Our target is a plasmid stabilization system protein from an unclassified Bacteroidales bacterium, possibly just one domain of it.

Here is the target's sequence: MVIVWTAFANKSLNIIKEFYAETAGTKKAHEIERIIIRSVDILVRSPKIAPVEPFSQNVAQTFRALVVMRKFKIFYFTDDENDRVYIAYVWDCRRNPEILIKNIRKYYDK

And here is the starting binder, a nanobody: QVQLQESGGGLVQPGGSLRLSCAASGSIYDSPIMGWYRQDPGKGRELVALINSVGLAVYAGSVKGRFTISRDNAKNTVYLEMSSLKPEDTAVYYCNAGRIKGGRIYNEFWGQGTQVTVSS

Modelled complex:
């Protein structure tokens, strides 16, 4: 499988990185970014390691999520026909989950 | 040049345990993906377990609950703890390491293999 980061996933990662740069310094922000990016590497060989997210029944794509550092979820979906794994959303689990579904529909329901 | 060296194979009775080790040398330090495959005579290699550099692991269904993969990033070494071994686990076990660039594996390395035999 080939891993592809969507524009929105990159935006969501950058928001998290900027937050940590402001609150904990640039070195910590780079460490968080590296851990998140390296966490998805397993998907090249095992794209279905995570179970289907229950909210997938209510949206267009079949989302799965990796849990990272017990505080982030990396939402992704697969395109088996094109041998792709799309990284869709780097999510901070402390945020309101209604915002998650709203943004999923905004960027991925078409 | 990268080399992978397996060790820890051998003959064991059903229900027994073995620990495989795979040490990587050369420029494969911090490999994103490492793991174990196995091969029966006359068949292709099948995945046993994978682990990434942050410790996320995946297992074949036939070994889930019996085998544990781990890695020591400082030693660039991956381990496979095998317990409750069955005759169907008999195979040559190969260590594998992959480098990722542009979202895909662009370089892949294999060890020479170590024989595991589970027999009475």
């Amino acid at each position: 499988m080939v891993i592809v980061w969507t524009a929105f996933a990159n935006k969501s990662l950058n928001i998290i990185k900027e937050f940590y740069a402001e609150t904990a310094g640039t070195k910590k922000a780079h460490e968080i970014e590296r851990i998140i990016i390296r966490s998805v590497d397993i998907l090249v060989r095992s794209p279905k390691i995570a179970p289907v997210e229950p909210f997938s029944q209510n949206v267009a794509q079949t989302f799965r999520a990796l849990v990272v550092m017990r505080k982030f979820k990396i939402f992704y979906f697969t395109d088996d026909e094109n041998d792709r794994v799309y990284i869709a959303y780097v999510w901070d689990c402390r945020r309101n989950p209604e915002i998650l579904i709203k943004n999923i529909r905004k960027y991925y329901d078409k | 040049q990268v080399q992978l060296q397996e060790s820890g194979g051998g003959l064991v009775q059903p229900g027994g345990s073995l620990r495989l080790s795979c040490a990587a040398s050369g420029s494969i330090y911090d490999s994103p993906i490492m793991g174990w495959y196995r091969q029966d005579p006359g068949k292709g290699r099948e995945l046993v377990a994978l682990i990434n550099s942050v410790g996320l692991a995946v297992y074949a269904g036939s070994v889930k609950g019996r085998f544990t993969i781990s890695r020591d990033n400082a030693k660039n070494t991956v381990y496979l703890e095998m317990s409750s071994l069955k005759p169907e686990d008999t195979a040559v076990y190969y260590c594998n390491a992959g480098r990722i660039k542009g979202g895909r594996i662009y370089n892949e390395f294999w060890g020479q293999g170590t024989q595991v035999t589970v027999s009475s």

Numbering runs sequentially along each chain, with no antibody scheme. The site takes in the target's helical stretch from R34 to R45, nearby loop residues such as S46 and I49, and strand residues including V2, I3 and L66 to V68. Nothing here is measured in a lab: structures and outcomes alike are computed. Each variant is built on and compared with the best design so far, the reference.

We begin with R104F in CDR3, where the arginine rests against target V2, near the like-charged target R84. The predicted effect on binding is negative. Phenylalanine only grazes target M1, V2 and V44, so lost packing may outweigh any relief from repulsion.

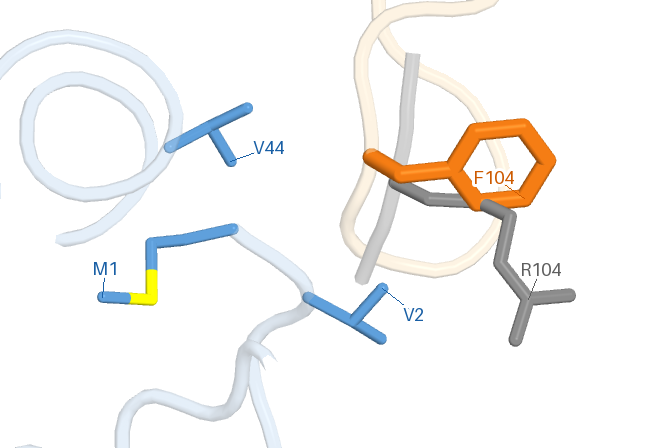
R104F beside target M1, V2 and V44, with the old side chain gray, the new one orange and target residues blue. Only one of the repeated predictions is pictured each time, with dashes for its possible hydrogen bonds; the discussion ignores those that don't recur across predictions.

Let's talk about I100P/G103S, also in CDR3. I100 lies against target D41 and V44, and G103 makes a backbone-to-backbone hydrogen bond with target I3. The pair badly hurts predicted binding. No reliable pose emerges; either mutation could distort the loop, since proline restricts the backbone and serine lacks glycine's freedom.

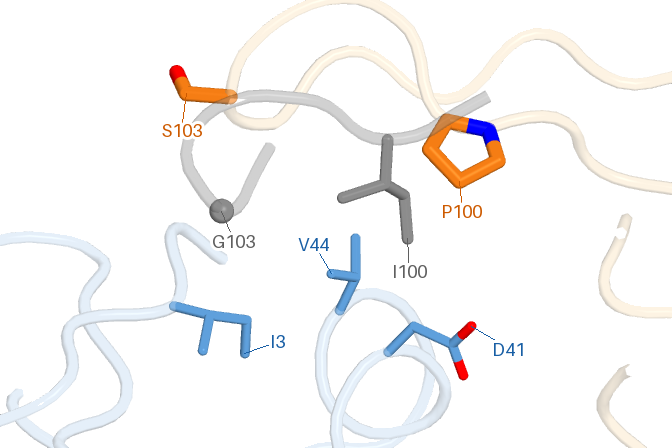
I100P/G103S with target I3, D41 and V44.

In I33V/G98L, CDR1's I33 starts out touching target D41, I42 and R45, while CDR3's G98 has no steady contact. This variant's modelled binding is stronger than the reference's, and we carry it forward. V33 keeps D41 and I42, and L98 takes over at R45. Leucine probably suits the arginine's nonpolar stem, though neither mutation is tested alone.

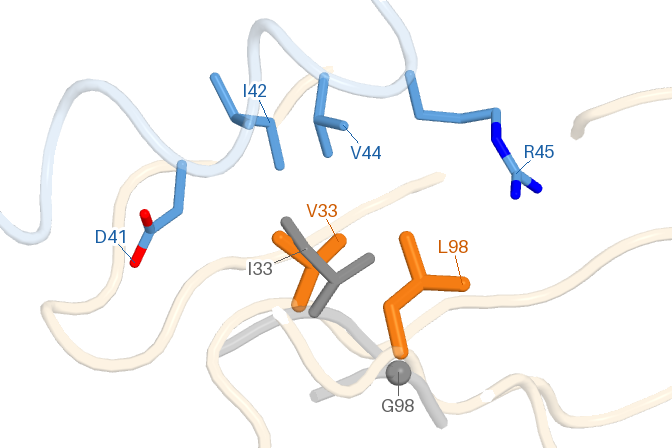
I33V/G98L with target D41, I42, V44 and R45.

Next is L56T/G103H. CDR2's L56 brushes target S39, I42, L66 and V67, and G103 bonds to target I3. The change greatly hurts predicted binding. T56 hydrogen-bonds to S39, but H103 merely leans on I3, and binder N52 and L50 lose contacts with target S39 and R45. Losing the backbone bond at I3 is one plausible cause.

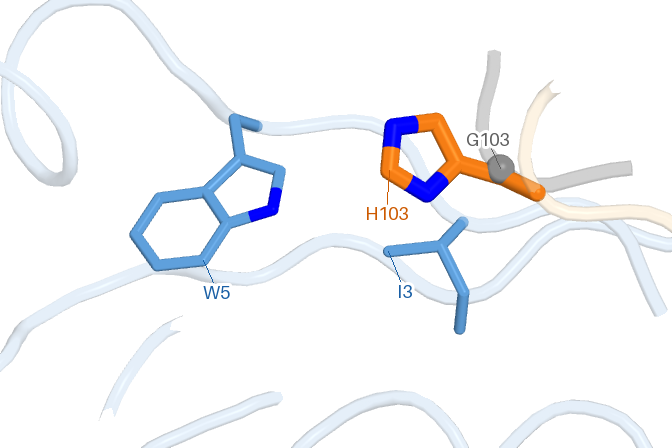
G103H with target I3 and W5.

I51V shortens a CDR2 residue that hardly reaches target I42. Predicted binding strength persists, and the reference stays. Valine's contact is equally faint, so the missing methyl group probably contributes little.

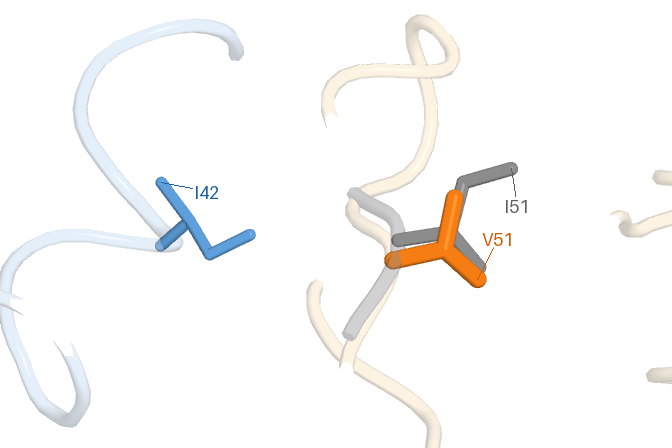
I51V with target I42.

I51Y/N52Q changes that same residue along with N52, which hydrogen-bonds to the backbone of target R38 and S39. The computed effect on binding is strongly negative. Y51 finds no steady contact, Q52 bonds to R38 and I42 instead, and binder P32 and V54 slip off target D41 and R38. The added bulk may displace the loops.

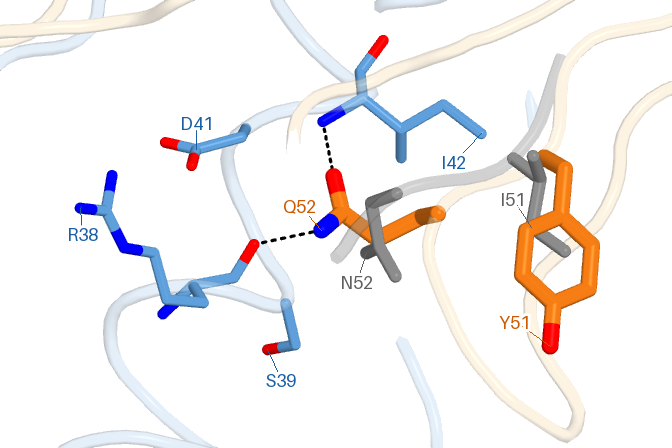
I51Y/N52Q with target R38, S39, D41 and I42.

Let's talk about L56Y, replacing the leucine that skims target S39, I42, L66 and V67. It hurts predicted binding. Tyrosine settles against all four plus V68 and hydrogen-bonds to V67's backbone, while binder N52 loses its bond to S39. Despite the extra contact, the ring may fit awkwardly among these particular binder neighbours.

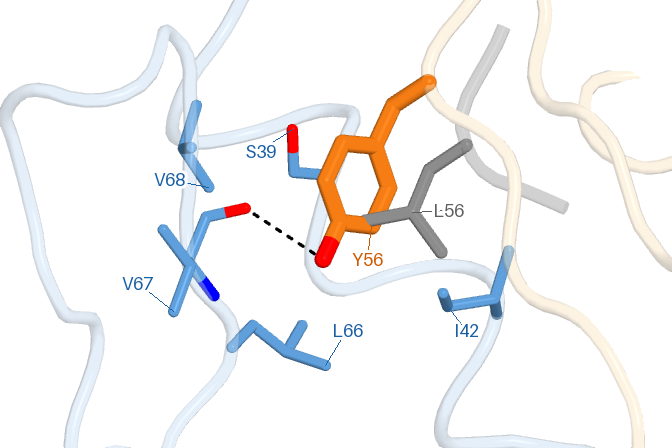
L56Y with target S39, I42, L66, V67 and V68.

V33F/G102Y/I105L alters V33, seated on target D41 and I42; G102, just reaching target V2 and I3; and I105, against target V44. Its expected binding is far weaker than the reference's. There is no dependable pose to inspect, though two new rings could crowd the interface.

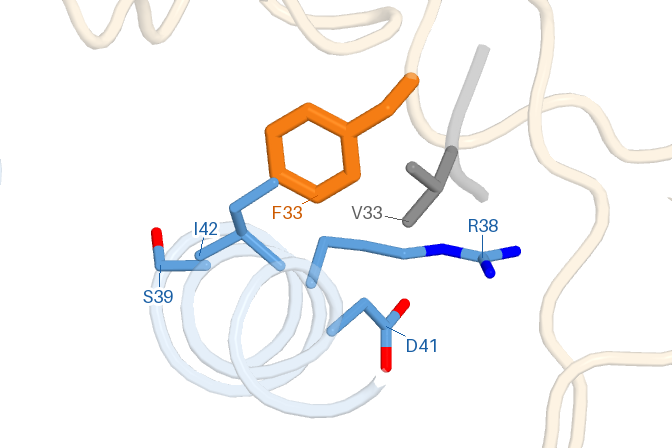
V33F with target R38, S39, D41 and I42.

Now consider L56S/I100V/G103I. L56 lightly touches the target around S39 and L66, I100 covers target D41 and V44, and G103 bonds to target I3. The change severely hurts modelled binding. The pose is uncertain; smaller side chains at 56 and 100, or a branched one at 103, could be responsible.

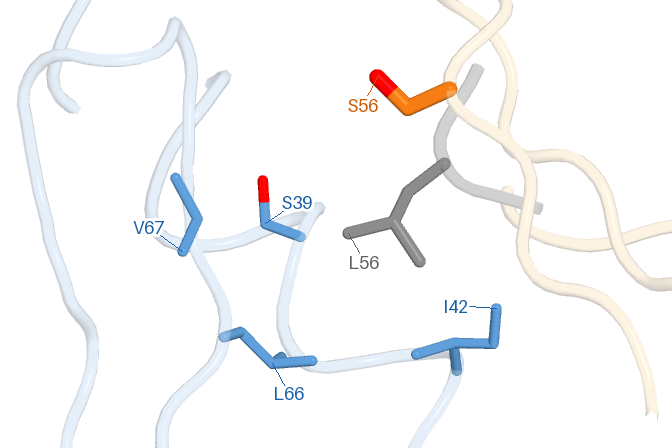
L56S with target S39, I42, L66 and V67.

L50F/G103K replaces CDR2's L50, which sits on target I42 and R45, and the glycine at target I3. Predicted binding strength shrinks sharply, leaving no trustworthy pose. Every replacement of G103 has fared poorly, suggesting a need for glycine, but always alongside other mutations.

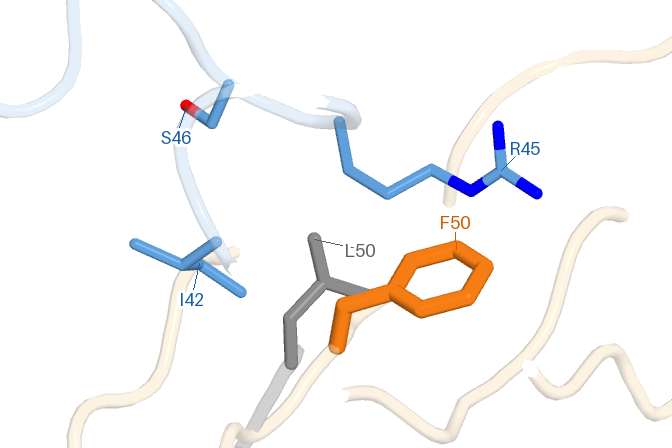
L50F with target I42, R45 and S46.

I100R puts a charge where isoleucine meets target D41 and V44. The predicted effect on binding is strongly negative. R100 forms a salt bridge with D41, binder D30 gains another with target R38, and binder Y106 replaces I105 on V44. But G103 loses its bond to target I3, so the new charge pairs apparently cannot repay a rearranged CDR3.

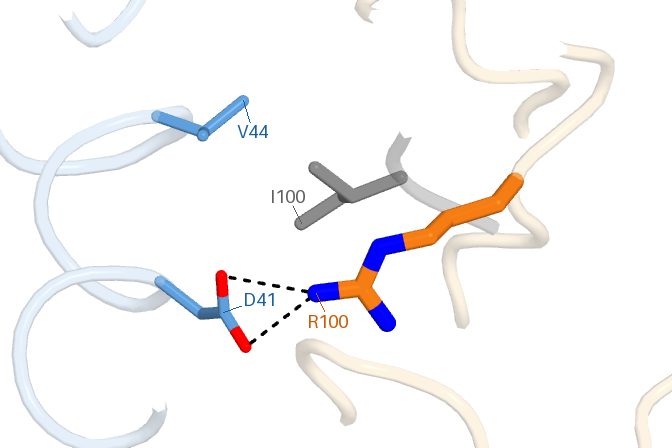
I100R with target D41 and V44.

Let's talk about I28T/E108D. CDR1's I28 has no steady target contact, and CDR3's E108 forms a salt bridge with target R45. Predicted binding is essentially unchanged, so we keep the reference. T28 stays out of contact and D108 preserves the bridge, suggesting that charge matters more than length here.

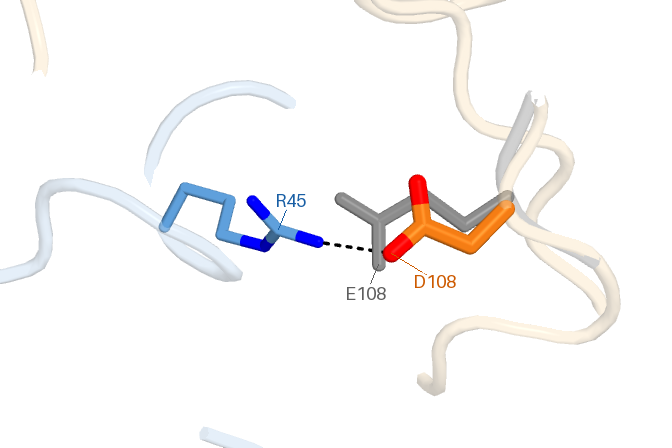
E108D with target R45.

V33K/L50Y/I51M changes three residues around target I42: V33 also touches target D41, L50 also touches target R45, and I51 is marginal. Its computed binding is much weaker than the reference's. No convincing pose results, perhaps because a lysine and a bulky tyrosine suit this hydrophobic spot poorly.

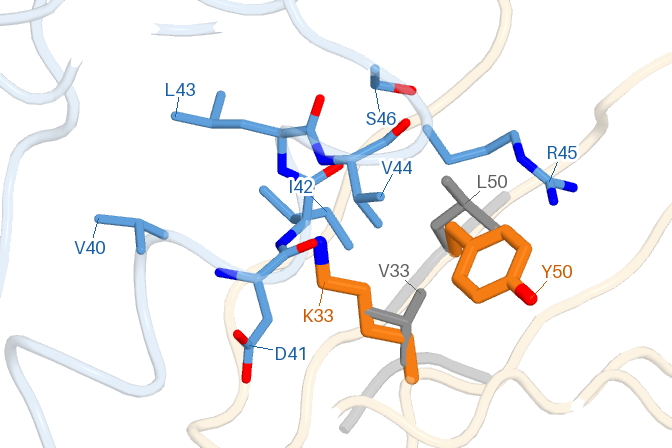
V33K/L50Y laid onto the reference's pose, with target V40 through S46.

N52A removes the side chain that hydrogen-bonds to the backbone of target R38 and S39. The change helps predicted binding, giving us a new reference. Alanine only grazes target R38, S39 and I42, so contacts don't explain the gain. Perhaps a small residue fits more easily and avoids the cost of burying an amide.

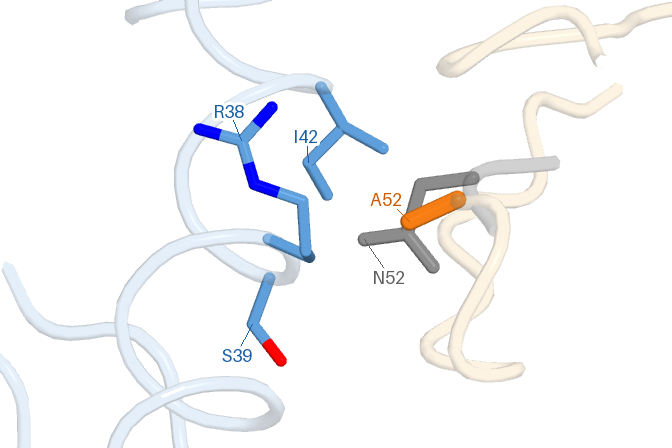
N52A with target R38, S39 and I42.

V58Y enlarges a CDR2 valine resting on target I42 and I49. Modelled binding strength shrinks. Tyrosine adds target A50 and L66 and a hydrogen bond to target V67's backbone, but binder L50 and V54 lose target R45 and S39. The ring seems to win its contacts at its neighbours' expense.

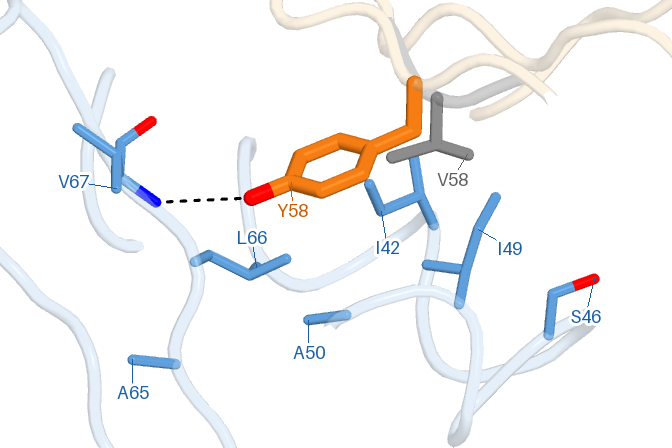
V58Y with target I42, S46, I49, A50, A65, L66 and V67.

V33S/V54E/V58D replaces three valines: V33 on target D41 and I42, V54 on target I35, R38 and S39, and V58 on target I42 and I49. The predicted effect on binding is strongly negative. S33 barely makes contact, E54 keeps only S39, and D58 leaves I42 while hydrogen-bonding to target S46. Other contacts shift too, but lost hydrophobic packing is the likely cost.

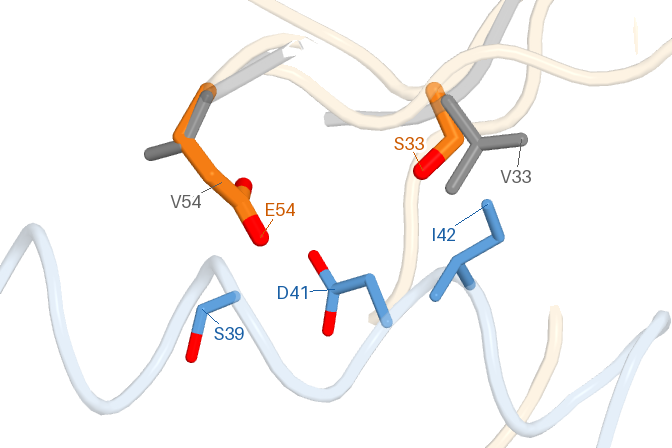
V33S/V54E with target S39, D41 and I42, the old binder laid onto the new pose.

Let's talk about S31I/P32G/L56Y. In CDR1, S31 has no steady contact and P32 touches target D41; L56 now lies against target S39 and L66. The combination helps predicted binding, and we keep it. I31 makes no steady contact and G32 only brushes D41. Y56 makes the same contacts as in the earlier tyrosine variant, including the bond to target V67. Binder V54 trades target S39 for R34, and binder Y37 loses a hydrogen bond to target R45.

So why the different outcome? Alanine at 52 may leave room for the ring, or the altered CDR1 may let the binder settle differently. We cannot separate these possibilities.

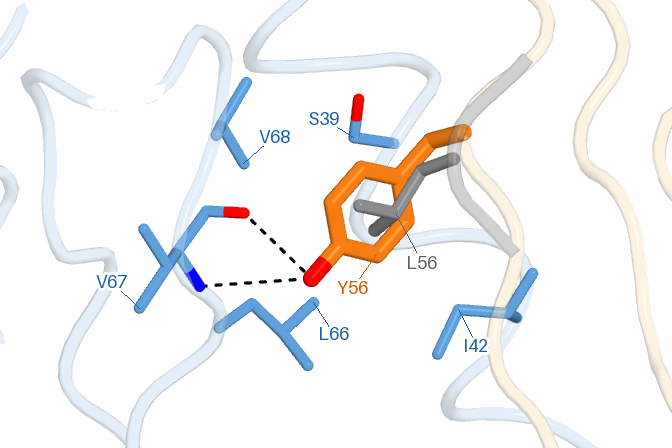
L56Y with target S39, I42, L66, V67 and V68.

That variant is the overall best. It carries S31I/P32G/I33V/N52A/L56Y/G98L, has a confidently modelled interface, and is predicted to bind far better than the start.

Here is its sequence: QVQLQESGGGLVQPGGSLRLSCAASGSIYDIGVMGWYRQDPGKGRELVALIASVGYAVYAGSVKGRFTISRDNAKNTVYLEMSSLKPEDTAVYYCNALRIKGGRIYNEFWGQGTQVTVSS

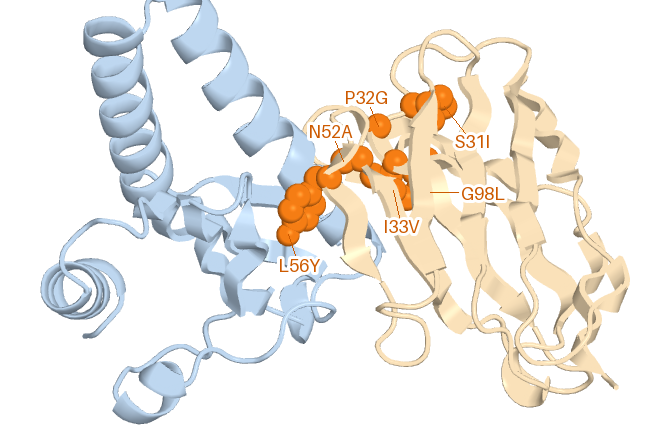
The final complex, with the target pale blue, the binder pale orange and side chains that differ from the start as orange spheres.

What does this target want? The predictions favor modestly sized hydrophobic side chains along its helix: binder V33, L50 and V58 around target I42, V54 by target I35 and R38, L98 on target R45, and I100 and I105 on target V44. They favor keeping binder G103 bonded to target I3, arginine over phenylalanine at 104, and an acid at 108 to pair with target R45. Alanine is preferred at binder position 52, while tyrosine at 56, reaching target L66 to V68, is favored only together with A52, I31 and G32.

They argue against arginine at 100, tyrosine at 58, and combinations that put bulky or polar residues around target I42. Above all, they discourage gaining a new hydrogen bond or salt bridge at the price of CDR3's backbone bond to the target or the packing along the helix.